# Design review: an antibody Fv against antibiotic biosynthesis monooxygenase

The target was antibiotic biosynthesis monooxygenase from Gammaproteobacteria.

Target sequence: MSANIILEIKASTGKIEEVKDFFREILPATRLYEGYISLDVLQNLDDPTELVISECWESREAYQQYFNWRAETGVFEKLASMIEGVPKVRFLENTGI

Starting Fv, with heavy (HC) and light (LC) chains each numbered sequentially: VH: EVQLVESGGGLIQPGGSLRLSCAASGLTFSDNNMHWVRQAPGKGLEWVSVLYENGTTKYADSVKGRFTISRNNSKNTLYLQMNSLRAEDTAIYYCARSGRGGFDSWGQGTLVTVSS VL: DIQMTQSPSSVSASVGDRVTITCRASQGILGLLAWYQQKPGKAPQLLIYAAKKLESGVPPRFSGSGSGTDFTLTITSLQPEDFASYYCQQNFPFHYATFGGGTKVEIK

Predicted complex (target, then binder):
Amino acid sequence: MSANIILEIKASTGKIEEVKDFFREILPATRLYEGYISLDVLQNLDDPTELVISECWESREAYQQYFNWRAETGVFEKLASMIEGVPKVRFLENTGI
Amino acid sequence: EVQLVESGGGLIQPGGSLRLSCAASGLTFSDNNMHWVRQAPGKGLEWVSVLYENGTTKYADSVKGRFTISRNNSKNTLYLQMNSLRAEDTAIYYCARSGRGGFDSWGQGTLVTVSS
Amino acid sequence: DIQMTQSPSSVSASVGDRVTITCRASQGILGLLAWYQQKPGKAPQLLIYAAKKLESGVPPRFSGSGSGTDFTLTITSLQPEDFASYYCQQNFPFHYATFGGGTKVEIK
């Protein structure tokens, strides 16, 4: 069963371009990772410091393996240094509608 | 081998100030994310603050506005400036490095006692 | 904030016993949980990260399991050096690190 992930983040003051550059650096490896299907990095038109990352993976287990790998390589800790607050993460199933 | 050594603890009255230091060998603070974690006597562990390698800081709500984490890169030393101390700040204070999903290096701790 | 509920608060055990400690997160943390051992008068030491992975030098009698919100540390044959306090910690990115209340493992 495929898994859809919605991640919402808010860049720290003055760091939105640093966050975007960080995603440009790391996401090529994401797109090659086992179980990857698609992603989009979307910017909130009403608040340009907010990003929404919409991802699709072959399964929740595939995403979990990818997530563990990123945690082990320190990527999430580096991202945390350039964002405010706690990101909102949702794990969703496509309804087919 | 990473070694972290805290200092600067002591007895202080409520409302007072102290600065804790953490000296390192085997790591460079500007290349690492460094934390302060405290433990009240006979109690559990409580996260206090982080200084990220890029200079960004974050604080637990219980200390925000009173404590400041910083570093001096030329001395390879981490600091915790503690102002407006309260009795509930009494604890052993540890510096620690975050790594692969946990705090993988800890100092021995320094005791801060806040008492009238 | 993610609250960590750890149980039991203490356990009395004998050398050779199997000891199980549990930790529950107030929300899902994707297996990003660490376990620490703390001996009296010493700093904590990392035992397990990512719920299941042993830190270098940790004996194989220690194991971690669980995912989502429910996690377990198991010591399969308790040794004299294992009498200590144990803490879980969530490492979910972007949250303050929060610890469980601790479990003291004492000699029976």

Nothing here was measured experimentally; all structures and binding effects were predicted computationally.

## HC CDR2 and the LC loops around target F67

The first variant combined HC Y52L with LC L32F and ranked far lower than the start, which remained the working design. Originally, HC Y52 lay against target A80 and S81, and LC L32 against target F67 and A71. The variant could not be placed reliably on the target, so contacts could not show whether removing one ring or adding the other was responsible.

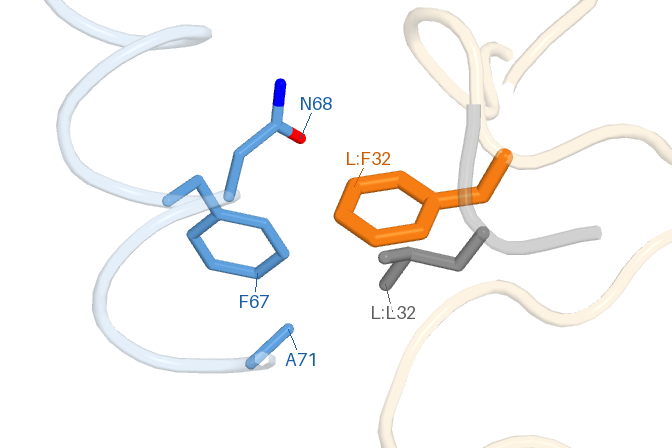
LC L32F is shown near target F67, N68 and A71, with the old side chain gray, the new one orange and target residues blue. Dashes in these pictures mark polar contacts in a single prediction; the discussion ignores those that don't recur across predictions.

LC F94Y left the ranking essentially unchanged and was not kept. The phenylalanine had touched target F76, L79, A80, I83 and P87, whereas the tyrosine met only F76 and A80. The wider reach apparently added little.

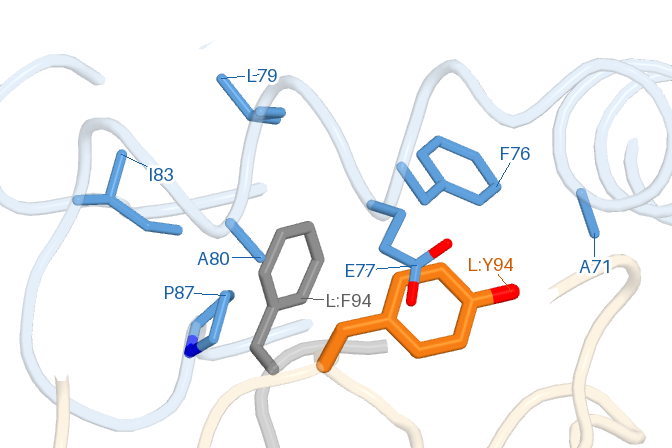
LC F94Y is shown with target F76, L79, A80, I83 and P87.

LC L30V ranked higher and became the working design. The leucine had contacted target Q64, F67 and F91 and hydrogen-bonded to Q64 through its backbone; valine kept only the F67 contact. Elsewhere, LC F94 gained target V86 and LC L32 lost target F67. The shorter side chain may have fitted more easily, but the contacts alone did not explain the gain.

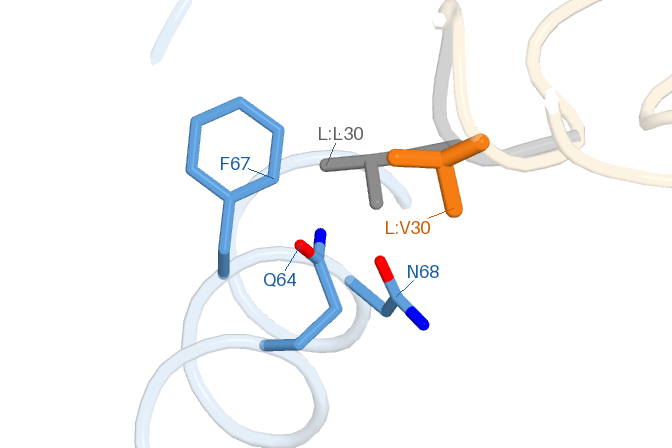
LC L30V is shown near target Q64, F67 and N68, with the old binder overlaid on the new pose.

## LC CDR3, its neighbors and the target surface around P87

With LC L32S, P93L and H95F together, the modelled interface improved, and all three were carried forward. LC S32 only grazed target F67, where leucine had touched target A71. LC L93 kept proline's contacts with target F67 and F76 and added P87. LC F95 exchanged histidine's contact with target V86 for a broad patch comprising A80, I83, E84, G85 and P87.

The pose also shifted. HC N33 reached target E77, LC I2 met target V86, and LC Q27 hydrogen-bonded to the backbone of target P87. HC N54 and T56 lost their bonds to the backbone of target S81, and LC F94 left target F76. Fuller nonpolar coverage around target P87 plausibly helped, though no single substitution could be credited.

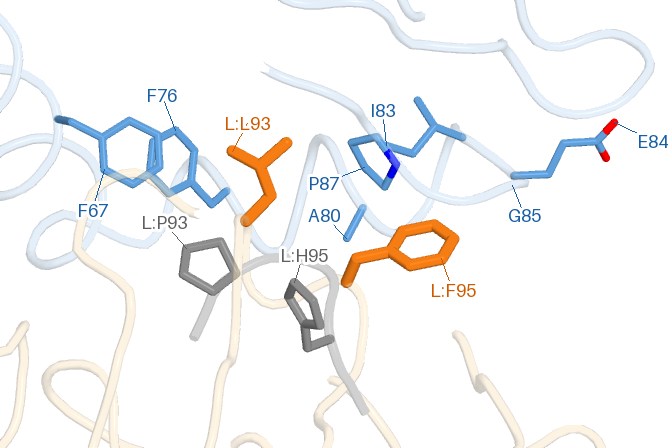
LC P93L and H95F are shown with target F67, F76, A80, I83 and P87.

LC F92Y was disfavored by the calculation and dropped. Phenylalanine had rested against target F67, P87 and V89; tyrosine lost P87. The contacts of LC I2 with target V86 and LC V30 with target V89 also disappeared, although HC T56 regained its bond to the target S81 backbone. A hydroxyl is costly to bury without a partner, which may have made it a poor match for this nonpolar patch.

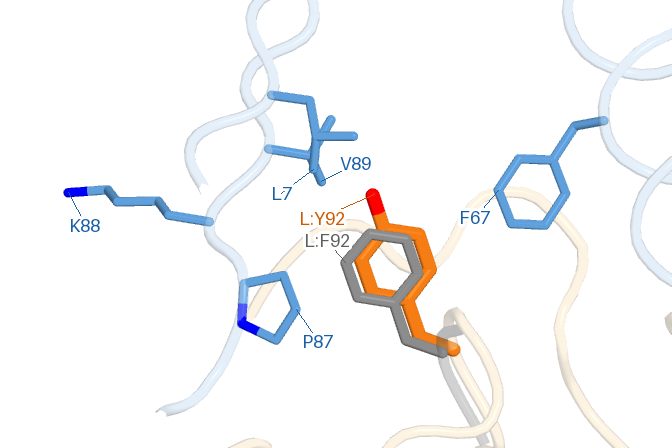
LC F92Y is shown beside target L7, F67, P87 and V89.

Pairing LC V30W with LC K53I was expected to reduce affinity sharply, and neither was kept. In the shifted pose, LC V30 touched target Y63, F67, V89 and F91, and its backbone bonded to target Q64. Tryptophan preserved all of these except F91. LC I53 still touched target E72 but could not form lysine's salt bridge.

LC I2 also lost target V86, and LC Q27 and F92 both lost target P87. New contacts from HC T56 to the target S81 backbone and from LC F94 to target F76 did not compensate. Excess bulk, the missing charge or both could have caused the decline.

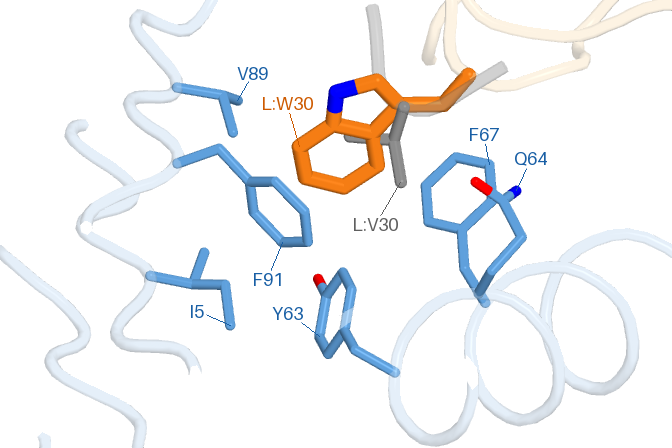
LC V30W is shown among target Y63, Q64, F67, V89 and F91.

LC F95Y ranked about level with the working design, which retained phenylalanine. Tyrosine stayed against target I83, E84, G85 and P87, gave up A80 and added a hydrogen bond to the G85 backbone. That bond may only have repaid the lost contact and the cost of taking the hydroxyl out of water.

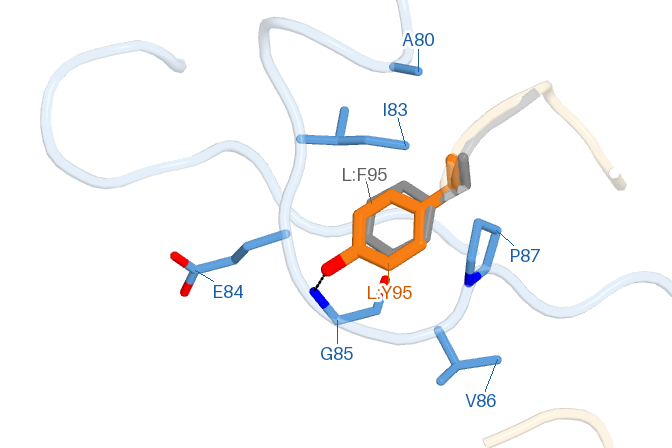
LC F95Y is shown with target A80 and the target loop from I83 to P87.

LC F94E was computed to be roughly neutral and was not adopted. The phenylalanine by now lay against target A71 and E77. Glutamate instead touched target F76 and brought its negative charge close to that of target E77. Tolerance of such an unpromising pairing suggested that little depended on this side chain.

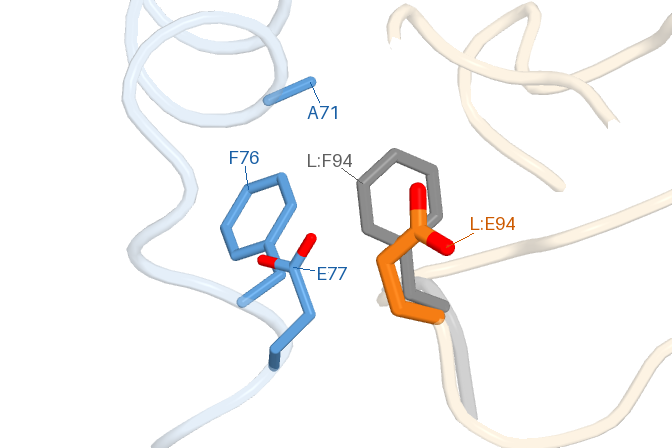
LC F94E is shown near target A71, F76 and E77.

## HC CDR2 and LC CDR3

A variant carrying HC T56S, LC F92L and LC F94Y made no appreciable difference to the ranking and was set aside. HC S56 kept threonine's contact with target S81 and added a bond to its backbone. LC L92 only brushed target F67, P87 and V89, where phenylalanine had fitted closely, while LC Y94 preserved the contacts with target A71 and E77. A gain and a loss may have cancelled, or each effect may have been small.

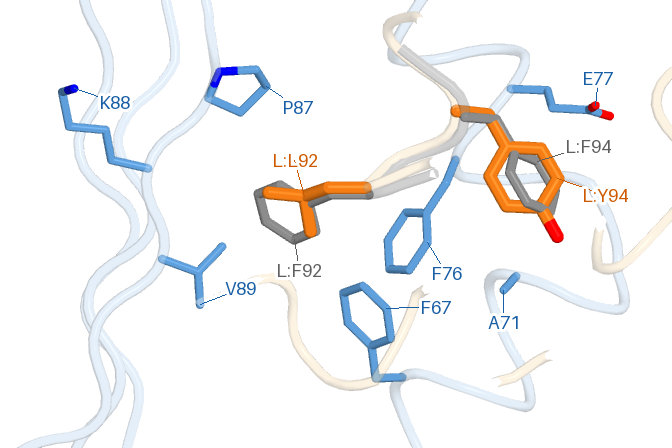
LC F94Y and F92L are shown with target F67, A71, E77, P87 and V89.

When HC N54T was combined with LC L93G, the modelled interface deteriorated, and the pair was discarded. HC T54 lost asparagine's hydrogen bond to target S81 and made only marginal contact there and at E77. Glycine removed the LC side chain that had covered target F67, F76 and P87, leaving faint contacts with F67, F76 and E77. LC F94 also lost target E77, and LC F95 lost target E84. Both substitutions removed plausible sources of stability, and their shares could not be separated.

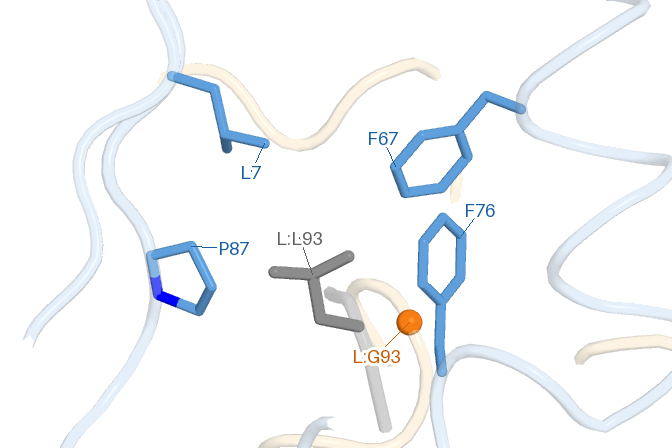
LC L93G is shown beside target L7, F67, F76 and P87.

The combination of HC Y52L, E53I and K58Y was strongly disfavored by the calculation and went no further. HC L52 kept tyrosine's contact with target E77 but lost A80, and neither residue at HC 53 engaged the target consistently. HC K58 had hydrogen-bonded to the backbone of target A80 and I83, whereas tyrosine merely skimmed target V86.

The HC N54 bond to target S81, the LC K53 salt bridge and the LC F94 contact with target E77 vanished too. Lysine's flexible, charged tip suits backbone carbonyls, so its removal may have mattered. HC Y52L had now appeared in two steep declines, though never alone.

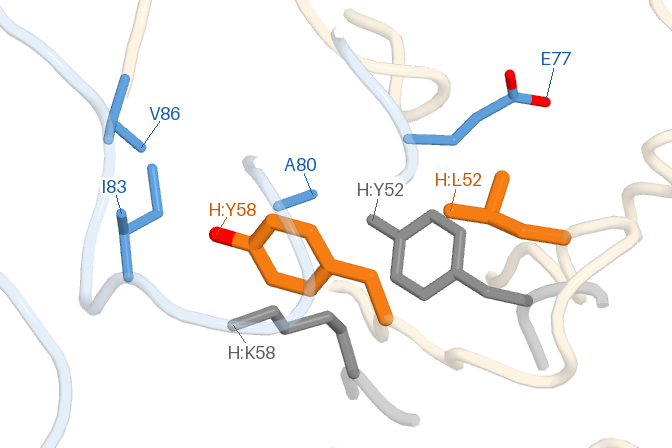
HC Y52L and K58Y are shown with target E77, A80, I83 and V86.

HC T56A with LC Y96R was expected to enhance affinity, and both entered the working design. Alanine touched target S81 as threonine had. LC Y96 had contacted target V86, but arginine found no stable target partner. The contacts therefore did not account for the improvement. Longer-range attraction to this acidic target was one possibility, but neither substitution was tested separately.

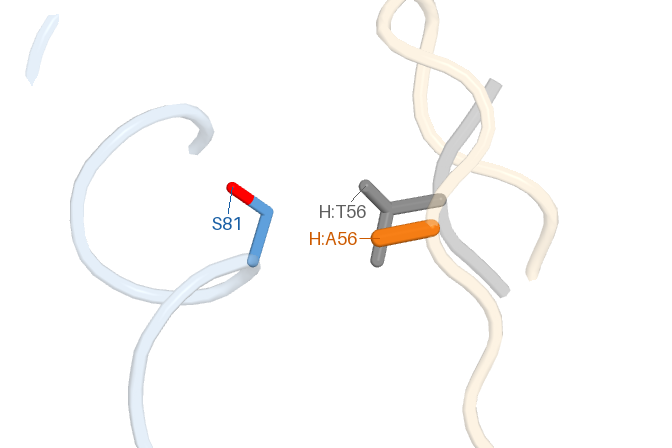
HC T56A is shown next to target S81.

LC F92Y, made on this updated background, ranked lower and was again dropped. This time tyrosine kept phenylalanine's contacts with target F67, P87 and V89. Lost contacts thus could not explain both results, which strengthened the inference that the hydroxyl itself was unwelcome.

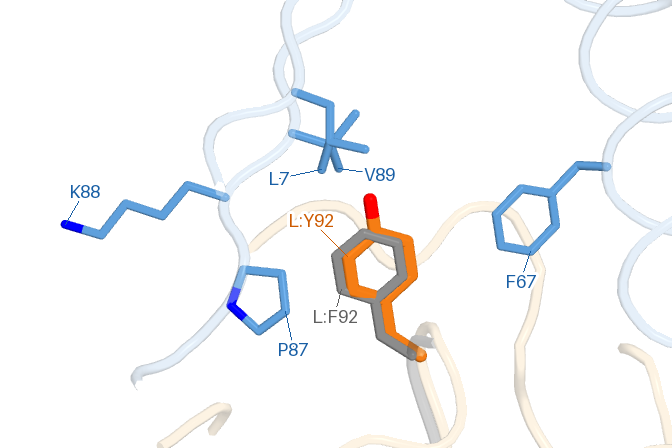
LC F92Y is shown with target F67, P87, K88 and V89.

## Around target E72, E77 and P87

HC N33Y had little effect on predicted affinity and was not retained. Both side chains contacted target E77, and the larger ring found no additional partner.

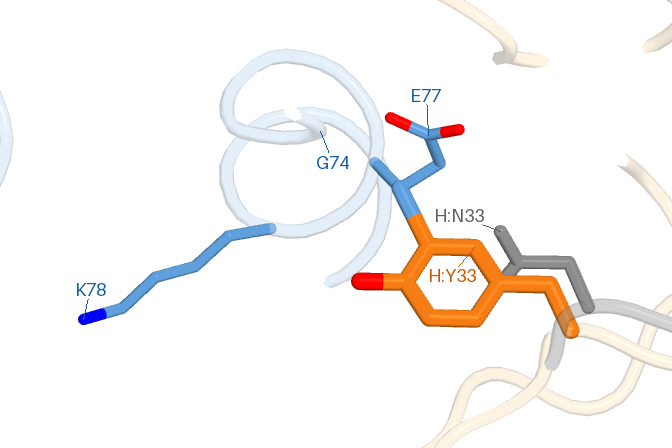
HC N33Y is shown near target G74, E77 and K78.

Together, HC R100I and LC Q27K were computed to be highly unfavorable, leaving the working design as it was. HC I100 still touched target E72, but without arginine's positive charge beside the carboxylate. LC K27 lost glutamine's hydrogen bond to the target P87 backbone and made no lasting contact.

LC I2, V30 and F92 lost target V86, V89 and P87, respectively, although HC S98 gained a bond to target E77 and LC V30 a contact with target Q64. Poorer charge matching and a looser hold around target P87 were both credible causes.

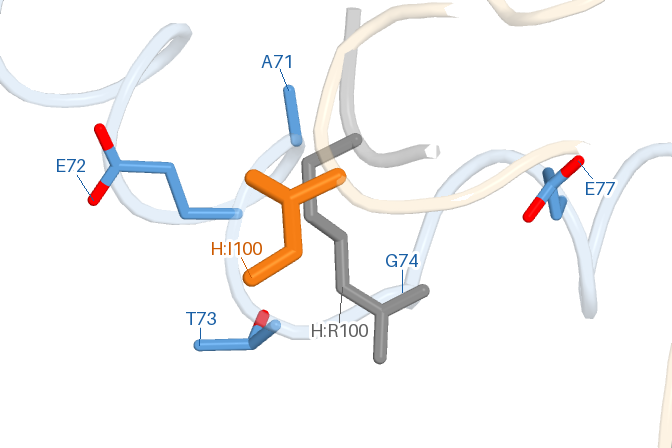
HC R100I is shown with target A71, E72, T73, G74 and E77.

LC K53R with LC F95T ranked about the same as the working design and was not carried forward. Arginine preserved the salt bridge to target E72. Threonine held target A80, I83 and P87 while giving up E84 and G85. Meanwhile, HC S98 bonded to target E77 and LC F92 reached target K88. A ring at LC 95 seemed dispensable, at least in this combination.

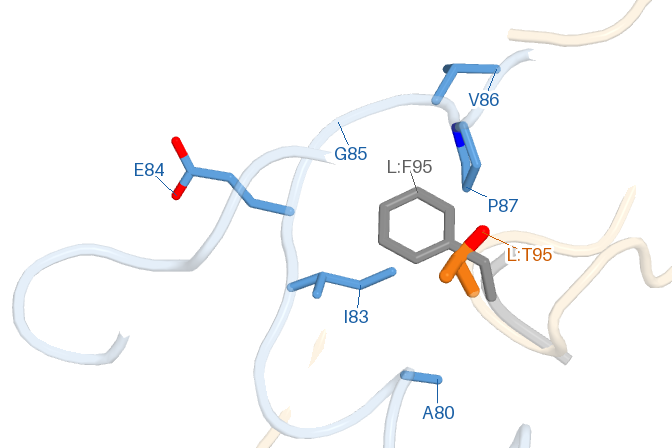
LC F95T is shown beside target A80, I83, E84, G85 and P87.

## The whole interface

The best design overall carried HC T56A and LC L30V, L32S, P93L, H95F and Y96R. It ranked far higher than the start, and its interface was predicted with confidence.

Final sequence: VH: EVQLVESGGGLIQPGGSLRLSCAASGLTFSDNNMHWVRQAPGKGLEWVSVLYENGATKYADSVKGRFTISRNNSKNTLYLQMNSLRAEDTAIYYCARSGRGGFDSWGQGTLVTVSS VL: DIQMTQSPSSVSASVGDRVTITCRASQGIVGSLAWYQQKPGKAPQLLIYAAKKLESGVPPRFSGSGSGTDFTLTITSLQPEDFASYYCQQNFLFFRATFGGGTKVEIK

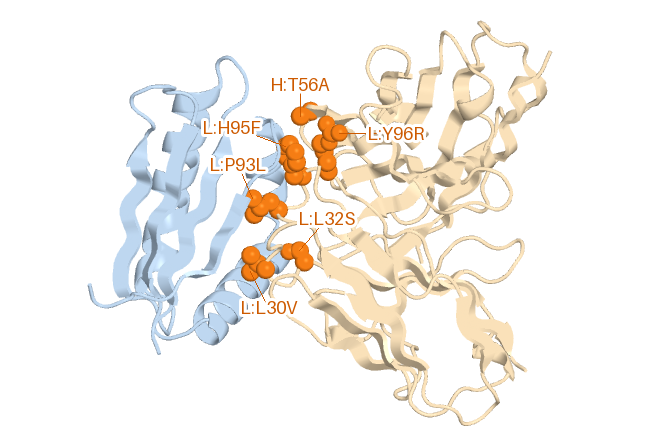
The final complex is shown with the target pale blue, the binder pale orange and side chains that differ from the start as orange spheres.

The predictions favored nonpolar coverage of target F67, F76, P87 and V89, supplied by a compact valine at LC 30, phenylalanine at LC 92 and leucine at LC 93. Phenylalanine at LC 95 extended that coverage to target A80 and I83, with tyrosine or, in combination, threonine also tolerated. LC 94 and HC 33 accepted the replacements tried without benefit, and a small side chain sufficed at HC 56.

Around this core, the favored designs placed positive residues at LC 53 and HC 100 beside target E72. They also kept HC Y52 against target A80, along with hydrogen bonds from LC Q27 to the target P87 backbone, HC N54 to target S81 and HC K58 to the target I83 backbone. Support for these features came from combined substitutions, so their individual importance remained uncertain.

The substitution most clearly disfavored on its own was tyrosine at LC 92. With less certainty, the predictions also argued against tryptophan at LC 30, glycine at LC 93, leucine at HC 52, and removal of the charges and hydrogen bonds surrounding the nonpolar core.